The target is a ubiquitin-like domain-containing protein from Chordata.

Target sequence: MENEMTETAKLNQPAVPNKDQVGLKLLRISGATHSFVFLPSDTISDVTKHVFDNWPEEWTEDTVEEHGVLRLIYQGRFLHGKATLGALKIPSGKTTIMHLVSRATVPEPNAQGK

Starting binder sequence: QSDIDEFFDIMAKYKLSSRQLRILRSLRRAAKRGRGAALLARYRSDFSPFFANYMEAFLRYVQ

The two are predicted to dock like this:
Amino acid sequence: MENEMTETAKLNQPAVPNKDQVGLKLLRISGATHSFVFLPSDTISDVTKHVFDNWPEEWTEDTVEEHGVLRLIYQGRFLHGKATLGALKIPSGKTTIMHLVSRATVPEPNAQGK
Amino acid sequence: QSDIDEFFDIMAKYKLSSRQLRILRSLRRAAKRGRGAALLARYRSDFSPFFANYMEAFLRYVQ
Repeated sequence: MENEMTETAKLNQPAVPNKDQVGLKLLRISGATHSFVFLPSDTISDVTKHVFDNWPEEWTEDTVEEHGVLRLIYQGRFLHGKATLGALKIPSGKTTIMHLVSRATVPEPNAQGK
Repeated sequence: QSDIDEFFDIMAKYKLSSRQLRILRSLRRAAKRGRGAALLARYRSDFSPFFANYMEAFLRYVQ
């Protein structure tokens, strides 16, 4: 009956977030943008890891070696990695614009107790 | 305030001229007083349109 080709074709179409999905349009300092789709249950860390794992081909500047250096900025604030998109009240069913920047290094751990 | 410092520390890592870096220092100070976007408007032509737009998008929320 129905086959995998039909579902594969749908996966290749541009995704507009449905009412259960959160769209994020990420802006790089170069002017490059790319849109991704997430769930409200996804954490900011889930988002940055997904972006790292699915790095757009057109993002040729300011590449990174690990996802831990990626930070998201929304409304003048850096978003914490453990916060979910839902907890941050990022709306579903629409696309929200955020800045994606890199720190060049992993955030400094407080391993020395300082 | 710590997000302002982190933002400008990140911006300063890009290839900028000595003049642009001095402007960034002024923008950082102005941002801490809620005047960053206004000051950026005066120096917009010292940066590429993308760089200026990027800073403005952050600064408009730090008034």

All structures and effects on binding are computed predictions that have not been tested by experiment.

The first step, D3A, weakens the modelled interaction relative to the starting design. Asp3, in helix 1 of the binder, lies against the target's Arg77 and Phe78 and forms a hydrogen bond to the Phe78 backbone. Alanine has no side-chain group able to make that bond, which may explain the loss, although the variant cannot be placed reliably on the target. The starting design remains the running best.

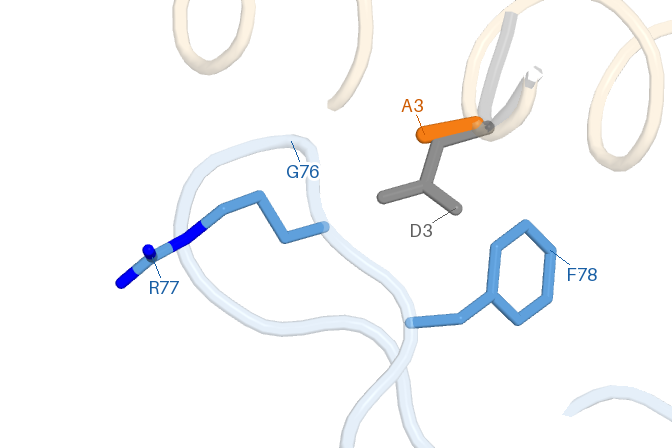
D3A is overlaid on the earlier pose near target Gly76, Arg77 and Phe78, with the old side chain in gray, the new one in orange and target residues in blue. Only one of the repeated predictions is pictured each time, with dashes for its possible hydrogen bonds; some don't hold up in repeat predictions, and the text doesn't count them.

The next step combines E6Q with Y14L, and the modelled interaction becomes much weaker. In helix 1, the binder's Glu6 forms salt bridges with target Arg71 and Arg103 and touches Phe78. Binder Tyr14, in the following loop, meets target Ile29 and hydrogen-bonds to Asp62. The pair removes both a charge and a hydroxyl, but no dependable pose emerges, and this step cannot apportion the loss between them.

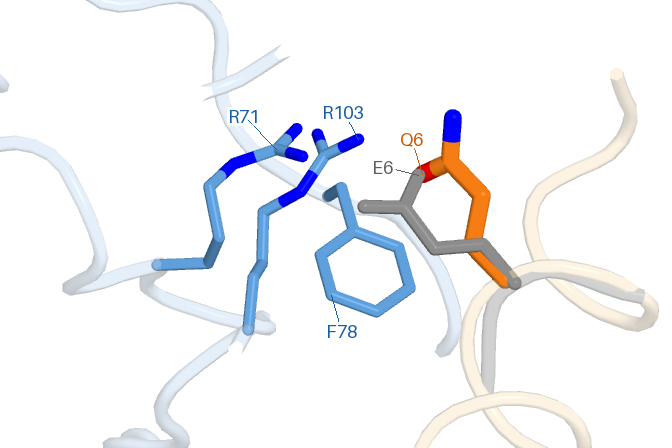
E6Q is shown on the earlier pose with target Arg71, Phe78 and Arg103.

With I10F, the predicted interaction gets weaker. Ile10 projects from binder helix 1 onto the target's Phe78 and Val101. Phenylalanine is also hydrophobic, so its larger, flat ring may simply fit this spot less well than a branched aliphatic chain. The contacts of the variant itself are uncertain.

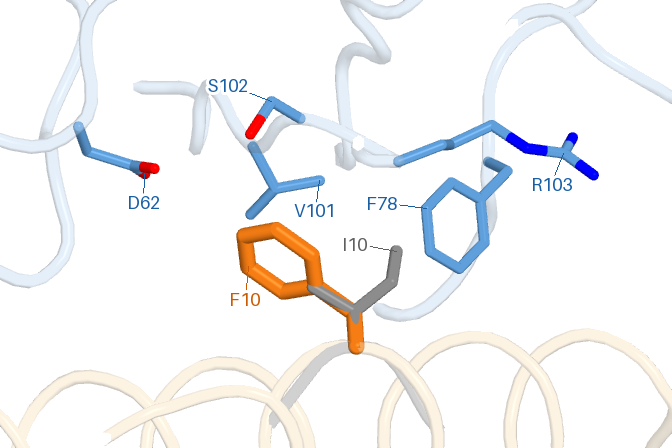
I10F is superimposed on the earlier pose among target Asp62, Phe78, Val101, Ser102 and Arg103.

Y54R, in helix 4, greatly weakens the modelled interaction. The binder's Tyr54 rests against target Leu27, Arg28, Ile29, His99 and Val101, mostly strand residues, and hydrogen-bonds to the backbone of Leu100. Arginine would bring a flexible, positively charged chain to a largely nonpolar patch that already includes Arg28. That mismatch is a plausible cause, though there is no reliable pose to confirm it.

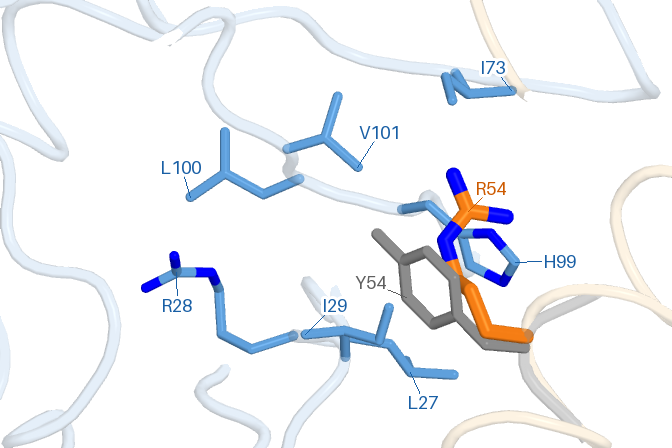
Y54R is drawn on the earlier pose with target Leu27 to Ile29, Ile73 and His99 to Val101.

At the same position, Y54W also leaves the predicted interaction far weaker. Tryptophan preserves an aromatic surface, but it is bulkier than tyrosine and lacks the hydroxyl for the bond to target Leu100. Its placement is unresolved, and the result suggests that aromatic character alone does not satisfy this patch.

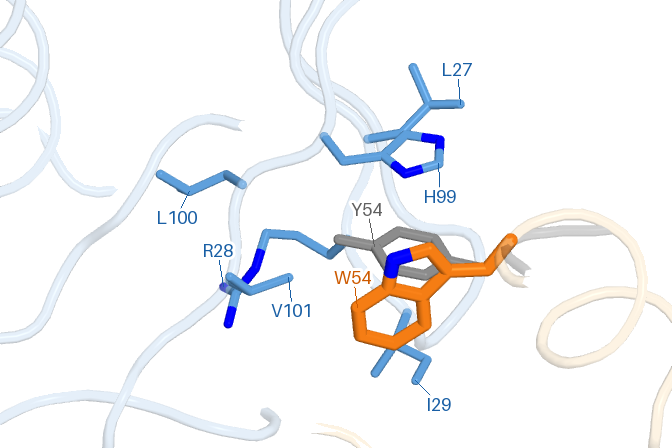
Y54W appears on the earlier pose beside target Leu27 to Ile29 and His99 to Val101.

The modelled interaction weakens with E6M. Methionine could in principle still lie against target Phe78, but it cannot replace the salt bridges from binder Glu6 to target Arg71 and Arg103. Loss of the charge is the likely cost, although the model does not settle on a binding arrangement. None of the changes so far is carried forward.

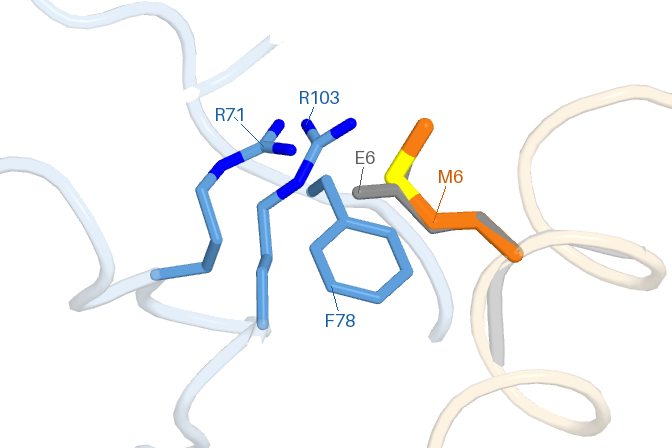
E6M is overlaid on the earlier pose next to target Arg71, Phe78 and Arg103.

F7Y, in helix 1, makes the modelled interaction stronger. The binder's Phe7 contacts target Ile73 and Phe78, and Tyr7 keeps its ring against the same hydrophobic partners. The added hydroxyl has no identified hydrogen bond to the target, so the contacts do not explain the gain. The F7Y variant becomes the running best.

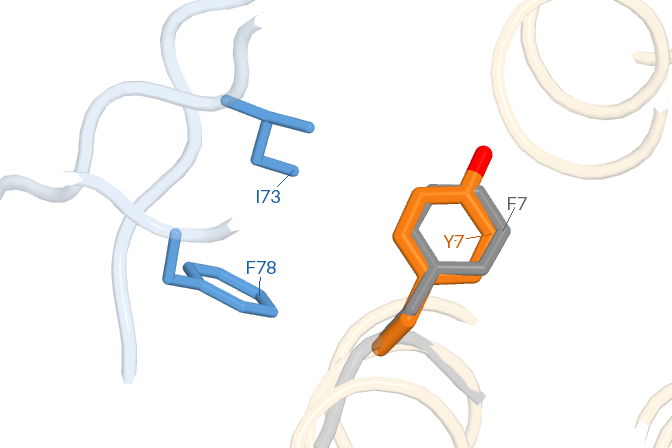
F7Y is shown with target Ile73 and Phe78.

On this background, Y54L makes the predicted interaction much weaker. In the running best, binder Tyr54 hydrogen-bonds to the backbones of target Leu27 and Leu100 while covering the patch around Ile29, His99 and Val101. Leucine is hydrophobic but shorter, and its side chain cannot form those bonds. With the neighboring binder residues as they are, it apparently cannot make up the difference, and no trustworthy pose results.

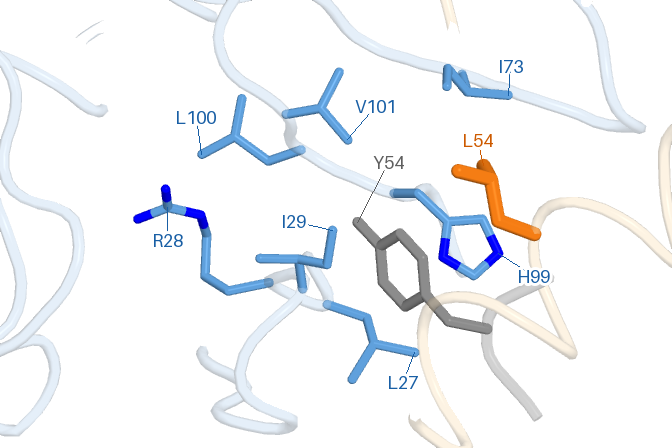
Y54L is shown among target Leu27 to Ile29, Ile73 and His99 to Val101.

Y54S yields a weaker modelled interaction than the running best. The binder adopts a different pose, in which Ser54 hydrogen-bonds to target His99 and the broad packing and backbone bonds of the tyrosine are gone. A small polar side chain can therefore find a partner here, but that bond seems insufficient to repay the lost surface.

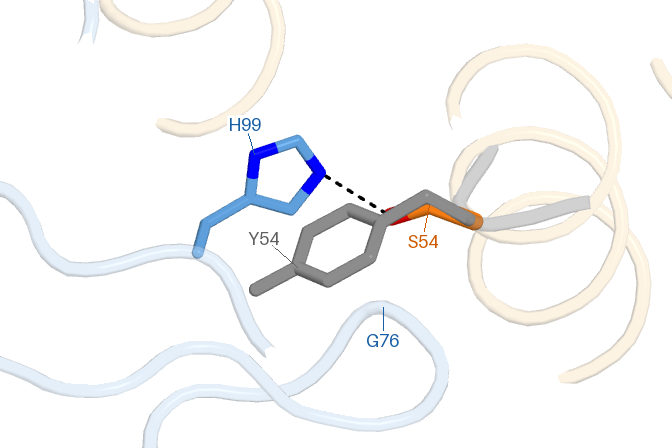
Y54S is drawn near target Gly76 and His99, with the old binder laid onto the new pose.

Pairing D3E with Y54L weakens the modelled interaction sharply. Glutamate retains the charge of binder Asp3 but lengthens a side chain that touches target Phe78 and bonds to its backbone, while leucine again gives up the hydrogen bonds of Tyr54. The new contacts cannot be assigned. Because Y54L alone already causes a large loss, the step shows only that D3E does not rescue it.

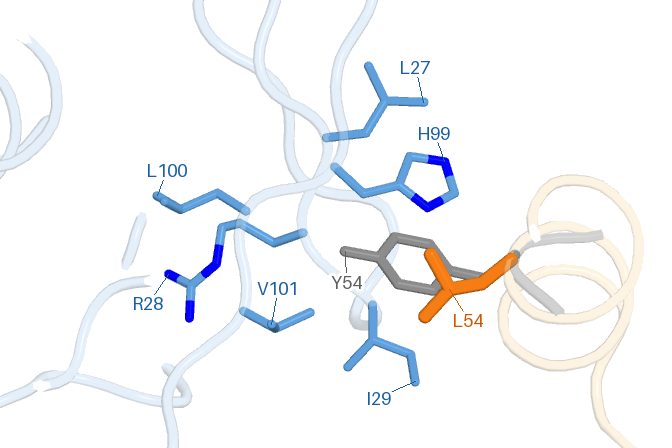
Y54L is superimposed on the earlier pose with target Leu27 to Ile29 and His99 to Val101.

Y54W is next applied to the Tyr7 binder, and the predicted interaction is again much weaker. The variant has no well-defined pose. As before, the larger indole probably cannot reproduce the fit of tyrosine, which here includes bonds to the target backbone at Leu27 and Leu100. Tyr7 does not make the binder tolerant of this change.

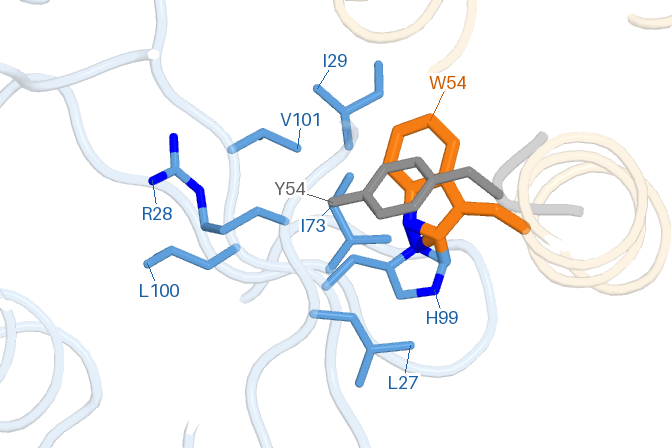
Y54W is shown with target Leu27 to Ile29, Ile73 and His99 to Val101.

E6Q on its own produces a far weaker modelled interaction. In the running best, binder Glu6 pairs with target Arg71 and lies against Phe78. Glutamine has nearly the same size and shape but is neutral. Although its contacts are uncertain, this result and the earlier E6M together point to negative charge as the important property at position 6.

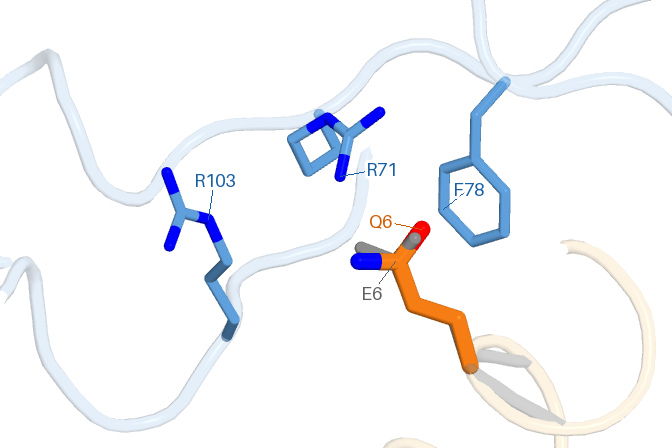
E6Q is laid onto the earlier pose beside target Arg71, Phe78 and Arg103.

When I10L and F50H are made together, the modelled interaction gets weaker. Beforehand, binder Ile10 contacts target Phe78 and Val101, and Phe50, in helix 4, touches target Gly31. The variant docks differently: Leu10 meets target Tyr74, while His50 lies against target Ile29, Thr105 and Val106 and hydrogen-bonds to the Val106 backbone. These new contacts apparently do not compensate for leaving the earlier arrangement, and neither change can be singled out as the cause.

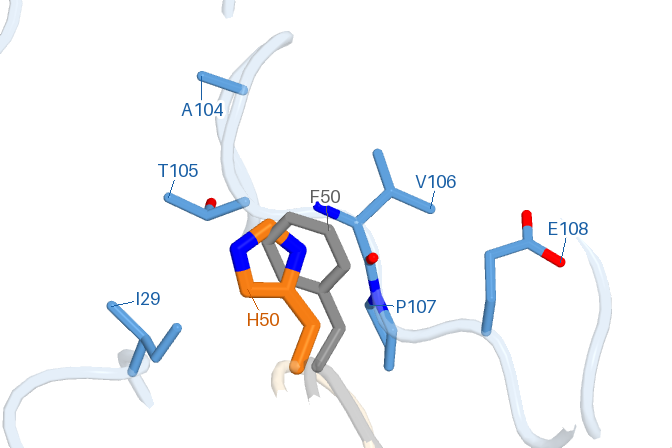
F50H is shown near target Ile29 and Ala104 to Glu108, with the old binder laid onto the new pose.

F51V greatly weakens the predicted interaction. Phe51, in binder helix 4, sits against target Ile29, a hydrophobic loop residue. The much shorter valine may fail to reach it, or may support the surrounding binder side chains less well. Without a reliable pose, these explanations cannot be distinguished.

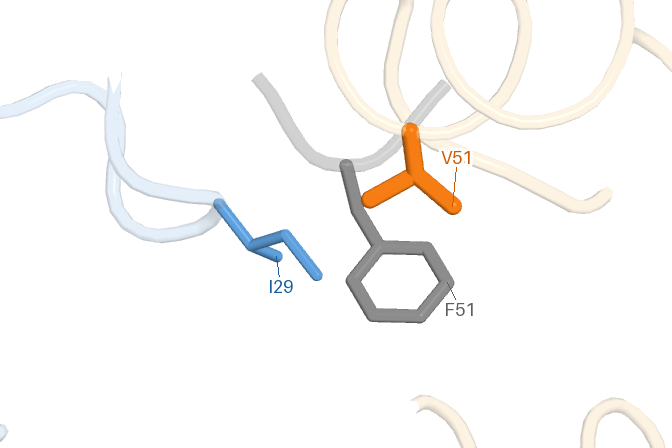
F51V is drawn beside target Ile29.

Repeating I10F, now alongside Tyr7, leaves the modelled interaction much weaker. Binder Ile10 still contacts target Phe78 and Val101 in the running best, and the phenylalanine variant again cannot be positioned with confidence. A loss on both backgrounds supports the inference that the ring is too bulky or poorly shaped for this site. The running best still carries only F7Y.

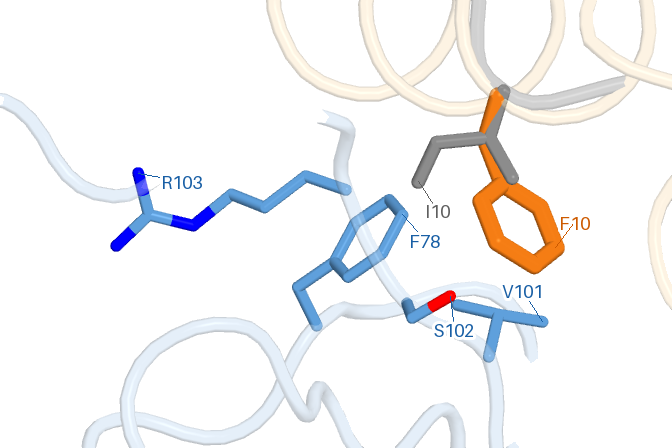
I10F is overlaid on the earlier pose with target Phe78, Val101, Ser102 and Arg103.

The following step combines F50V with Y54L, and the modelled interaction gets stronger. The pose shifts, so that Val50 contacts target Leu27 and Ile29, whereas Phe50 touched Gly31. Leu54 lies against target Ile73 and His99, without the backbone bonds of tyrosine. In helix 1, binder Ile10 gains contact with target Ser102, and binder Lys13 hydrogen-bonds to that serine's side chain and backbone. In exchange, the binder loses packing from Asp3 to target Phe78, from Phe58 to target Gly76 and from Tyr61 to target Gln75.

Since Y54L alone is strongly unfavorable on the same background, its effect depends on position 50. The smaller valine may let helix 4 settle where both aliphatic side chains reach hydrophobic partners, although F50V is not tested alone. Both changes join Tyr7 in the running best.

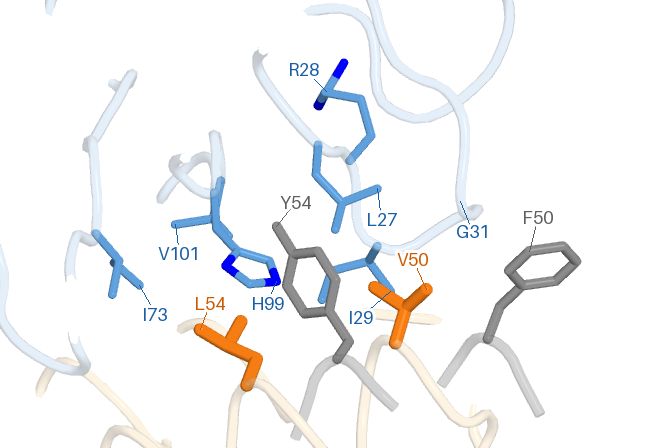
F50V and Y54L are shown with target Leu27 to Ile29, Gly31, Ile73, His99 and Val101.

With F58Y, the predicted interaction becomes far weaker. Phe58, in binder helix 4, only grazes target Gly76, and the same is true of Tyr58. The differences appear in helix 1, where binder Glu6 loses contact with target Phe78 and binder Tyr7 loses contact with target Ile73. The added hydroxyl may disturb the seating of the helices indirectly, but the contacts of position 58 do not account for so large a loss. Phe58 is retained.

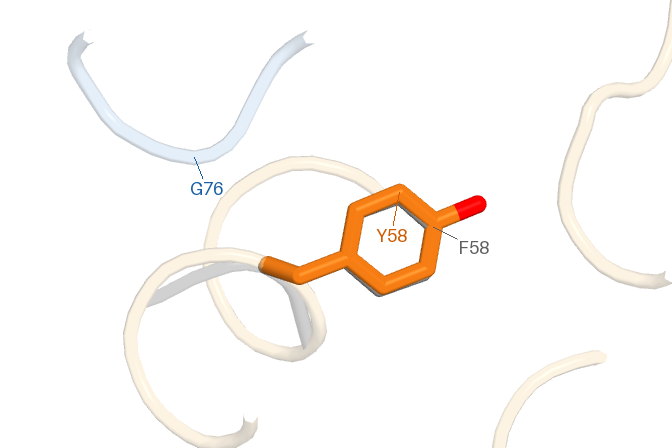
F58Y is drawn next to target Gly76.

Y7F, which restores the starting residue, makes the modelled interaction much stronger. Binder Phe7 contacts target Ile73 and Phe78 just as Tyr7 does, and binder Asp3 regains its packing against Phe78. Tyrosine was preferred before the changes at positions 50 and 54, so the shifted pose may accommodate a hydroxyl less well. The contacts at position 7 do not themselves explain the reversal. This change is kept.

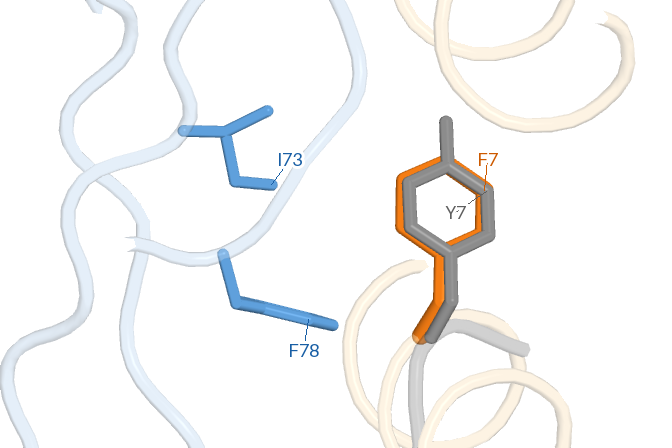
Y7F is shown with target Ile73 and Phe78.

The resulting design is the best overall. It differs from the start only by F50V and Y54L, has a confidently modelled interface, and is predicted to interact much more strongly.

Final binder sequence: QSDIDEFFDIMAKYKLSSRQLRILRSLRRAAKRGRGAALLARYRSDFSPVFANLMEAFLRYVQ

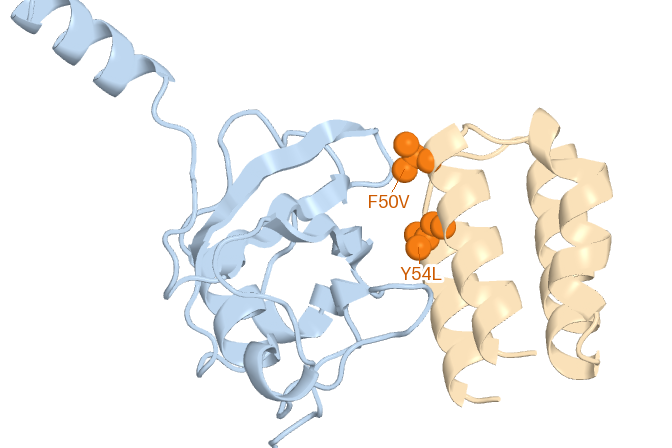
The whole final complex is shown with the target in pale blue, the binder in pale orange and the side chains that differ from the start, Val50 and Leu54, as orange spheres.

For this target, the predictions favor a binder that covers the hydrophobic surface around Leu27, Ile29, Ile73, Phe78 and Val101 and complements the charges beside it. On binder helix 1, that means a negative charge at position 6, where glutamate pairs with target Arg71 and Arg103, and aspartate over alanine at position 3 beside target Phe78. An aromatic ring at position 7 covers target Ile73 and Phe78, with phenylalanine preferred in the final pose, and isoleucine at position 10 fits against target Phe78 and Val101. Binder Lys13 and Tyr14 make polar contacts with target Asp62, and binder Met11 and Tyr14 touch target Ile29, although none of these positions is varied alone.

On binder helix 4, the predictions favor the aliphatic pair Val50 and Leu54, the first against target Leu27 and Ile29 and the second against target Ile73 and His99, with phenylalanine kept at positions 51 and 58. They disfavor a neutral residue at position 6, a bulky ring at 10, a short side chain at 51 and an added hydroxyl at 58. Positions 50 and 54 are best chosen together: alongside Phe50, tyrosine at 54 outranks arginine, tryptophan, serine and leucine, whereas leucine paired with Val50 gives the strongest predicted interaction.